The starting design was a helical minibinder of 87 residues, set against a nucleotidyltransferase domain-containing protein from an Actinomycetota bacterium, possibly a single domain of it.

Target: MKVGEQVKLKKRLFEILSKTYKSNNIFIFGSHAYGKPDVDSDYDIAIIVKKSSLPQYKRSRIGYSKLRGIGLPVELLVFTEDEIKRLKNVKTSLVSTILEKGLRLDR

Starting design: QEEYSEASGEAAYKARFQRSLLRQLVAALLRLEEKGEEFTPEDYEEIVRQFSQVSLEDLRERLEFLRKNKPNSRVASLLAEIIERRQ

Modelled complex:
């Protein structure tokens, strides 16, 4: 994929997810942020929302629905602000890794 | 391609979450191990909590992979212990 196409796809991804979750706090993490991705590597995306009444595994469902046909292999994790606050200083949490080494999607 | 049945769709989304979580947790722990990080009791508690969200089947599959590719890893030992306690 050419660099210009990748930039356009990432912008489209941000537009869809920020609207869906009403949040600009969206990160790429995993191999595409701080690893060595291969052609089959997922884009691991973390989304931080203010609140959710759903258990964590249910929060990503709507995001996958809205991303149908985007052309990227995407995995979504959705965290609440309370979860971020609790876990940001626990070095073995995914939250601490995302905040330390993740890349904001809007930049 | 995606099933729209509520029961069927629910299970698929949960499995996808569990597999994504497992992959990311193991990768993060291996990175911390490579850095020589030491864990507090709170750090270990979070490891246990996060892995409790994953099925035993997926945990066993990941352990088999780690034993093949990283046999002396502390992460492999920890995963084995978690699996043993849940059986």
């Amino acid at each position: 994929m050419k660099v210009g196409e990748q930039v356009k796809l990432k912008k489209r991804l941000f537009e869809i997810l920020s609207k869906t979750y009403k949040s600009n706090n969206i990160f790429i993490f995993g191999s595409h942020a701080y690893g060595k991705p291969d052609v089959d590597s997922d884009y691991d995306i973390a989304i931080i929302v203010k609140k959710s009444s759903l258990p964590q595994y249910k929060r990503s469902r709507i995001g996958y629905s809205k991303l149908r046909g985007i052309g990227l292999p995407v995995e979504l994790l959705v965290f609440t602000e309370d979860e971020i606050k609790r876990l940001k200083n626990v070095k073995t949490s995914l939250v601490s890794t995302i905040l330390e080494k993740g890349l904001r999607l809007d930049r | 391609q995606e099933e729209y049945s509520e029961a069927s769709g629910e299970a698929a989304y949960k499995a996808r979450f569990q597999r994504s979580l497992l992959r990311q947790l193991v990768a993060a722990l291996l990175r911390l191990e490579e850095k020589g990080e030491e864990f507090t009791p709170e750090d270990y508690e979070e490891i246990v909590r996060q892995f409790s969200q994953v099925s035993l089947e997926d945990l066993r599959e990941r352990l088999e992979f780690l034993r093949k590719n990283k046999p002396n890893s502390r992460v492999a030992s920890l995963l084995a212990e978690i699996i043993e306690r849940r059986q």

The binder's first helix ran from the target's Y57, R61 and Y64, past its acidic E75, D42 and D44, to L94. The following loop and second helix gathered around the target's V90 to S93 loop. All structures and binding outcomes here were computed, not measured. Mutated positions always belong to the binder.

## Position 13

The first variant changed Y to D at position 13, where the first-helix tyrosine lay against the target's R61 and Y64. Predicted binding was essentially unchanged. The aspartate formed a salt bridge with R61, perhaps offsetting the lost aromatic contact. The starting design remained the parent sequence.

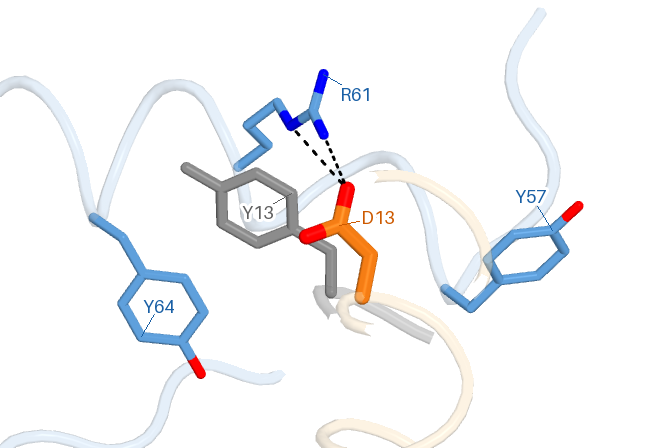
Y to D at position 13, with the old side chain gray, the new one orange, and target Y57, R61 and Y64 blue. Each close-up shows one of several predicted models, with close polar atoms joined by dashes; only those that persist from model to model count as bonds in the text.

## Positions 21, 42 and 43

This variant combined L to D at position 21, E to P at 42 and D to K at 43. L21 had grazed target L94, E42 had met V90, and D43 had hydrogen-bonded to K91 and T92. Predicted binding was greatly reduced, and the binder could not be placed reliably. A new charge, a helical proline or a charge reversal could each have been responsible.

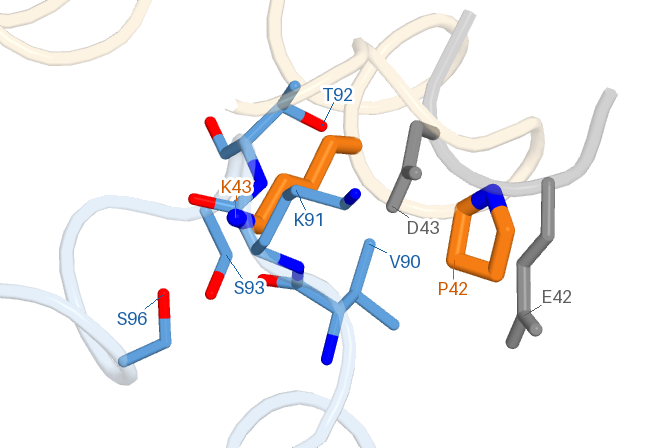
D to K at 43 and E to P at 42, laid onto the earlier pose beside target V90 to S93 and S96.

## Position 39

The loop phenylalanine resting on target T92 was replaced, F to V at position 39. A large reduction in predicted binding followed. Valine hardly reached T92, and binder D43 lost its hydrogen bond to the K91 backbone, suggesting that the ring supported this part of the interface.

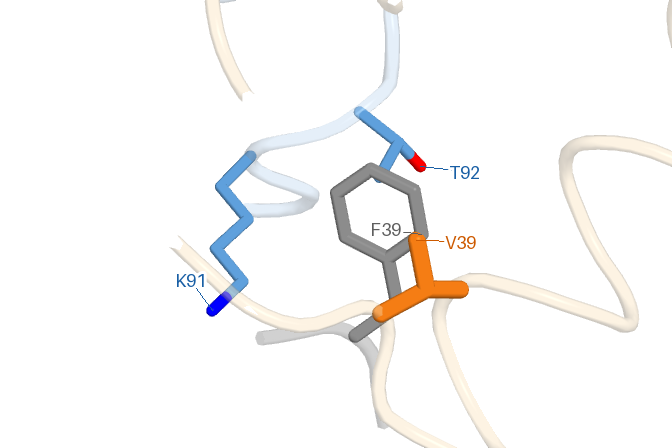
F to V at position 39, with target K91 and T92.

## Positions 15, 37 and 41

The mutations were A to F at position 15, E to S at 37 and P to S at 41. Only E37 had held a steady target contact, a salt bridge with K91. Predicted binding was sharply reduced, leaving no dependable pose. Losing the bridge may have mattered, but so may changes to the binder's own fold.

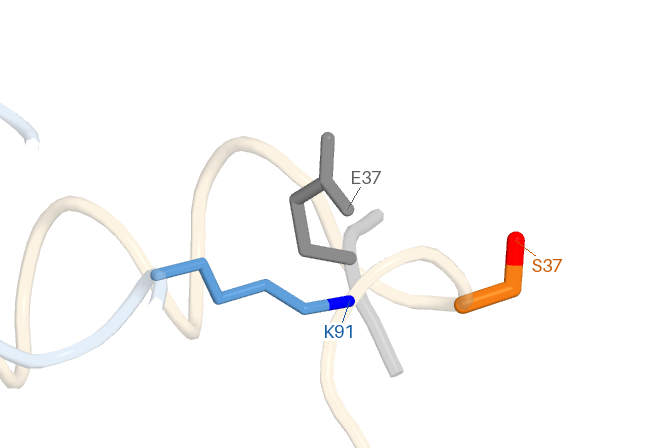
E to S at position 37, laid onto the earlier pose beside target K91.

## Positions 23, 39 and 43

Here R to H at position 23 accompanied F to H at 39 and D to E at 43. R23 had formed salt bridges with target D42 and D44, while F39 and D43 met the target loop at T92. Predicted binding was heavily reduced. No trustworthy pose emerged, and the mutations could not be judged separately.

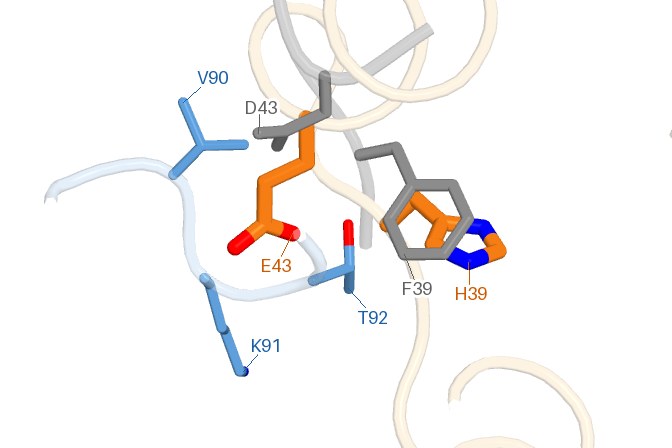
D to E at 43 and F to H at 39, with target V90, K91 and T92.

## Position 47

I to N at position 47 replaced a second-helix isoleucine that sat against target T92. The variant showed greatly reduced predicted binding. Asparagine hydrogen-bonded to T92, but binder E38 lost its backbone bond to K91. The new polar contact apparently could not substitute for nonpolar packing.

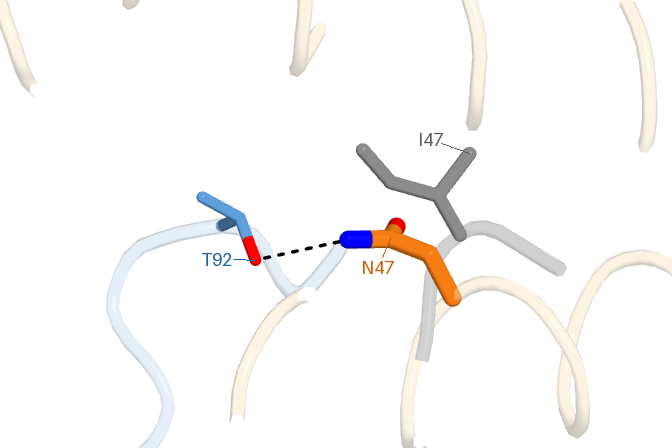
I to N at position 47, with target T92.

## Positions 13, 28 and 35

The first helix received Y to E at position 13, A to F at 28 and K to H at 35. Y13 had contacted target R61 and Y64, A28 had brushed L94 and T97, and K35 had skimmed E100. Predicted binding was much reduced.

E13 paired with target R61, H35 made no lasting contact, and F28 pressed against T92, S93, L94 and T97. Binder Q24 lost its hydrogen bond to D44. Since aspartate had been tolerated at 13, crowding by F28 was a plausible cause, though never isolated.

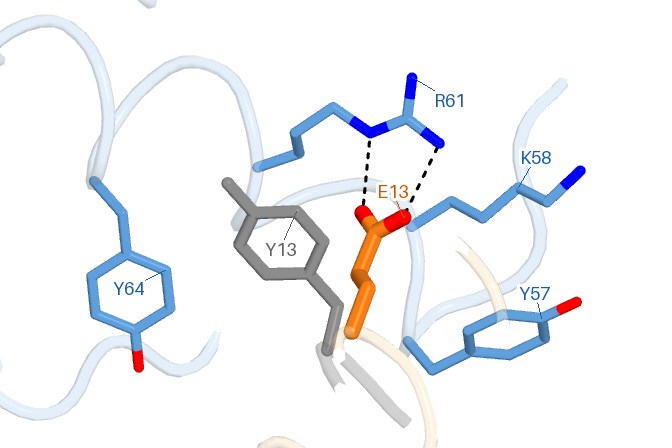
Y to E at position 13, with target Y57, K58, R61 and Y64.

## Position 25

L to S at position 25 removed a first-helix leucine that leaned on target L94. Predicted binding was reduced. Serine made only glancing contact, probably being too small and polar to cover that hydrophobic side chain.

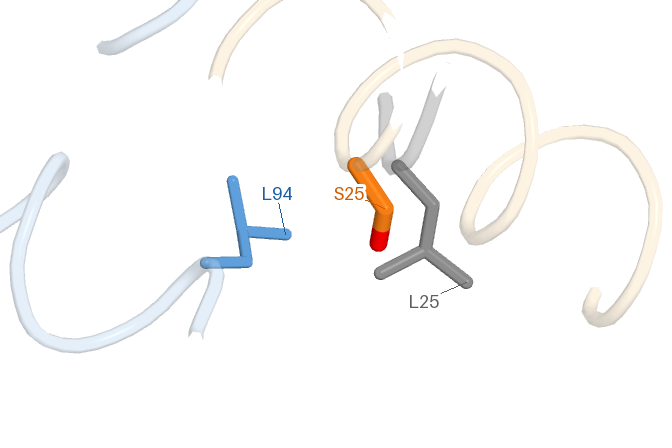
L to S at position 25, with target L94.

## Position 24

Q to N at position 24 shortened a first-helix side chain that touched target F29 and L94 and hydrogen-bonded to D44. Predicted binding improved, and this variant became the parent sequence. Asparagine kept those interactions, while binder A28 gained contact with T97 and F39 with K91. The shorter amide may have let the binder settle more snugly.

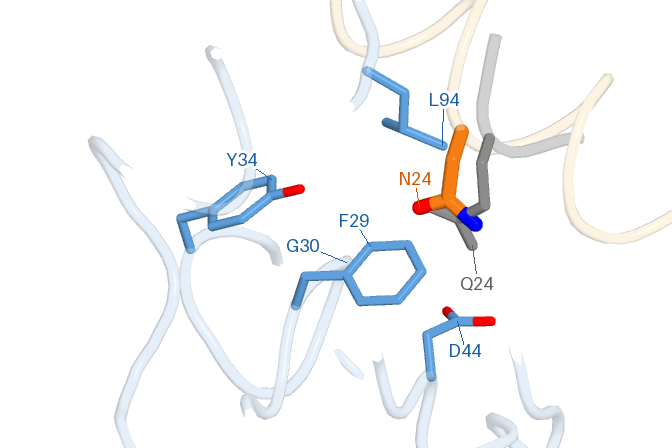
Q to N at position 24, with target F29, G30, Y34, D44 and L94.

## Positions 19, 38 and 50

The new parent received R to Q at position 19, E to M at 38 and Q to K at 50. R19 had no regular target partner, E38's backbone bonded to K91, and Q50 hydrogen-bonded to the backbone of T92 and L94. Predicted binding was severely reduced, with the pose left uncertain. Lysine cannot accept hydrogen bonds as glutamine does, which offered one untested explanation.

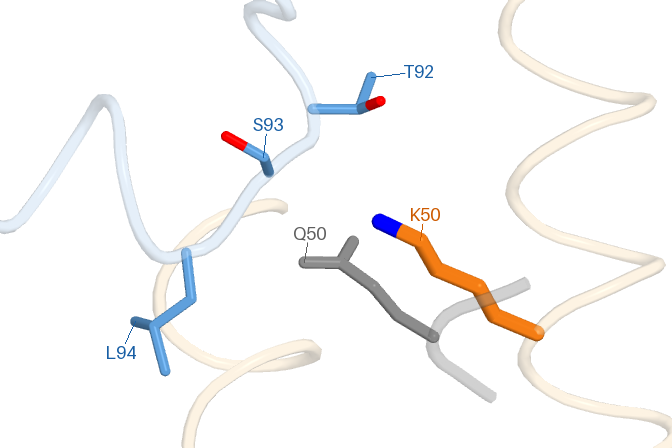
Q to K at position 50, with target T92, S93 and L94.

## Position 14

K to Q at position 14 altered a first-helix residue lying along target Y57. This left predicted binding about the same, and the parent was kept. Glutamine preserved the contact, which seemed to need no positive charge.

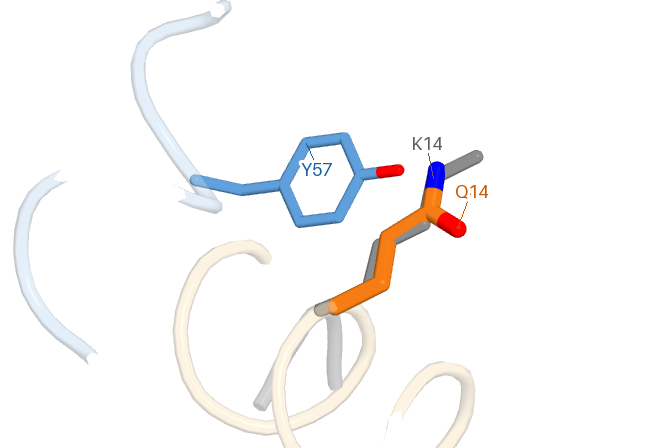
K to Q at position 14, with target Y57.

## Position 31

In the parent, the arginine late in the first helix touched target Y34 and K101. With R to F at position 31, predicted binding was reduced. Phenylalanine retained only K101, and binder D43 lost its bond to the K91 backbone. A rigid ring may have suited this spot less than a long, flexible side chain.

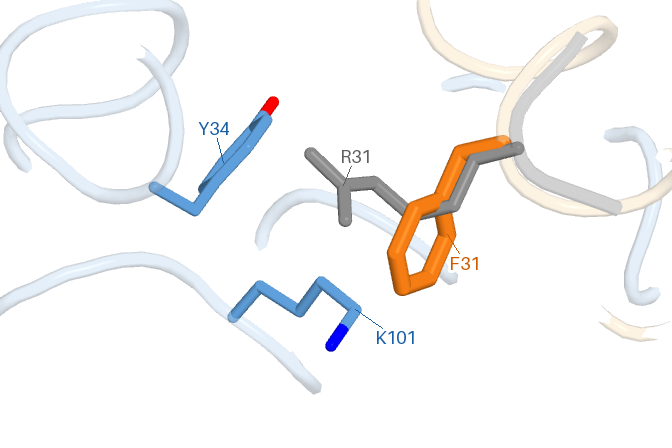
R to F at position 31, with target Y34 and K101.

## Position 16

R to F at position 16 replaced a first-helix arginine that lay against target Y64, hydrogen-bonded to the V74 backbone and formed a salt bridge with E75. Predicted binding was reduced by a wide margin. The ring still touched Y64 and E75 but could make neither polar interaction, the likely cost. A new bridge from binder R23 to E75 did not compensate.

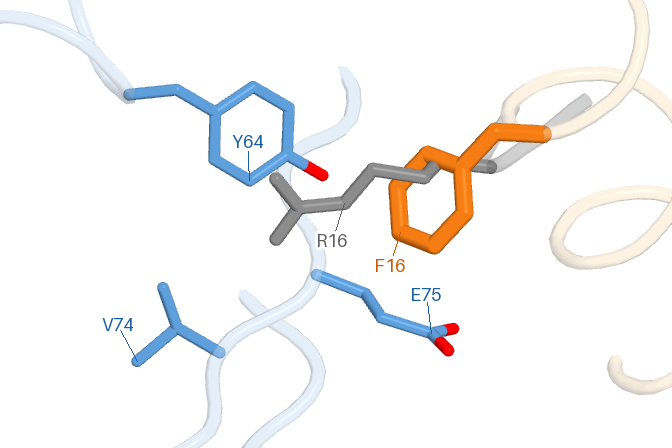
R to F at position 16, with target Y64, V74 and E75.

## Positions 20, 65 and 86

This variant joined S to T at position 20, F to W at 65 and R to M at 86. S20 had lightly touched target D44, E75 and L77; the others, in the third and fourth helices, had no steady target contact. The result was improved predicted binding, and all three mutations entered the parent sequence.

Threonine nestled against target E75 and L77, perhaps filling space with its extra methyl group. W65 and M86 stayed off the interface but could have affected the fold, so no single mutation could be credited.

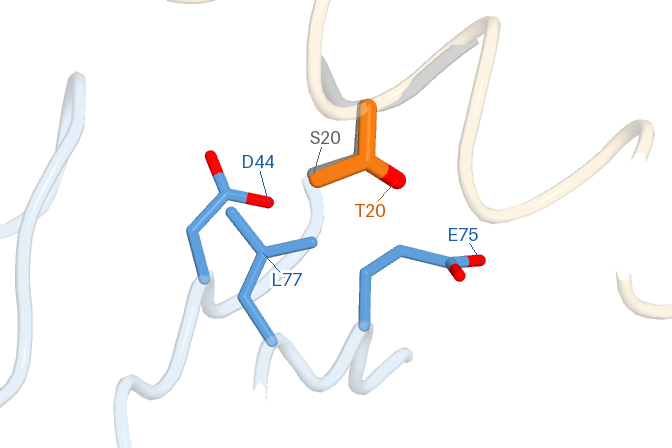
S to T at position 20, with target D44, E75 and L77.

## Position 13 in the updated parent

Y to D at position 13 was tried again, with the tyrosine still against target R61 and Y64. Predicted binding was effectively unchanged, and the parent stayed. This time aspartate only grazed Y57 and R61, suggesting that neither the ring nor the earlier salt bridge was essential.

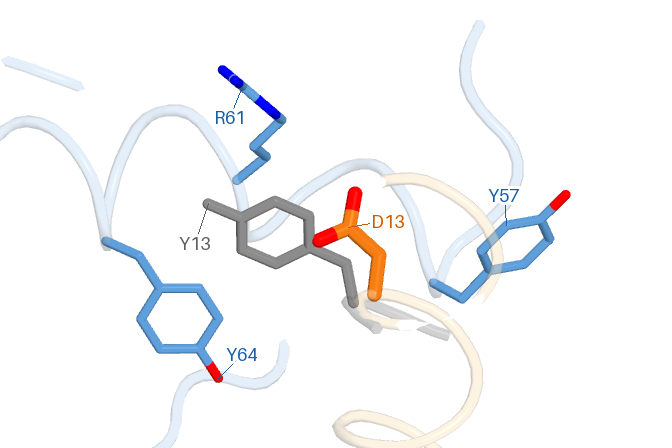
Y to D at position 13, with target Y57, R61 and Y64.

## Position 49

R to E at position 49 reversed the charge of a second-helix residue that just reached target L87. The variant had reduced predicted binding. Glutamate found no steady partner, while binder E42 lost contact with V90 and D43 its bond to the K91 backbone. Repulsion from the binder's nearby E46 was possible, but the contacts did not establish a cause.

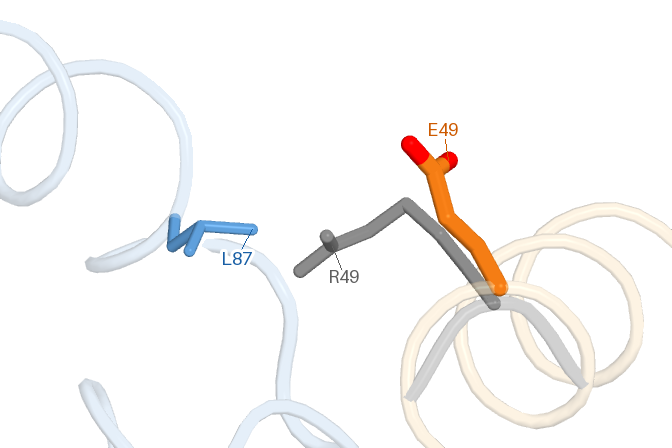
R to E at position 49, with target L87.

## The resulting design

The best design carried Q to N at position 24, S to T at 20, F to W at 65 and R to M at 86. Its modelled interface was confident, and predicted binding was improved over the start.

Final design: QEEYSEASGEAAYKARFQRTLLRNLVAALLRLEEKGEEFTPEDYEEIVRQFSQVSLEDLRERLEWLRKNKPNSRVASLLAEIIERMQ

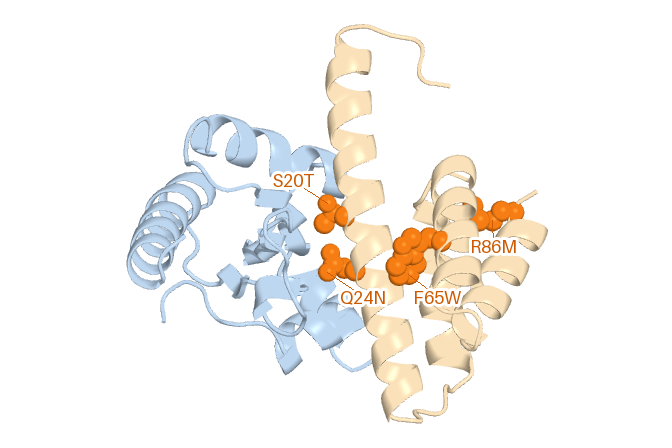
The final complex, with the target pale blue, the binder pale orange and the side chains that differ from the start as orange spheres.

## What the predictions favored

Along the binder's first helix, the predictions favored arginine at 16 for target E75 and V74, a short amide at 24 for D44, and leucine at 25 near L94. Threonine at 20 belonged to an improved combination. Binder F17, against target Y57 and L77, and R23, paired with D42 and D44, persisted but were never tested alone.

Around target T92, the predictions favored bulky nonpolar residues at binder positions 39 and 47. Binder D43 and Q50 supplied hydrogen bonds to that loop's backbone, and E37 paired with K91; these were changed only in combinations, all of which lost the pose.

Binder positions 13 and 14 tolerated the single substitutions tried. The changes to avoid were phenylalanine at 16 or 31, glutamate at 49, smaller or polar residues at 25, 39 and 47, and possibly bulk at 28.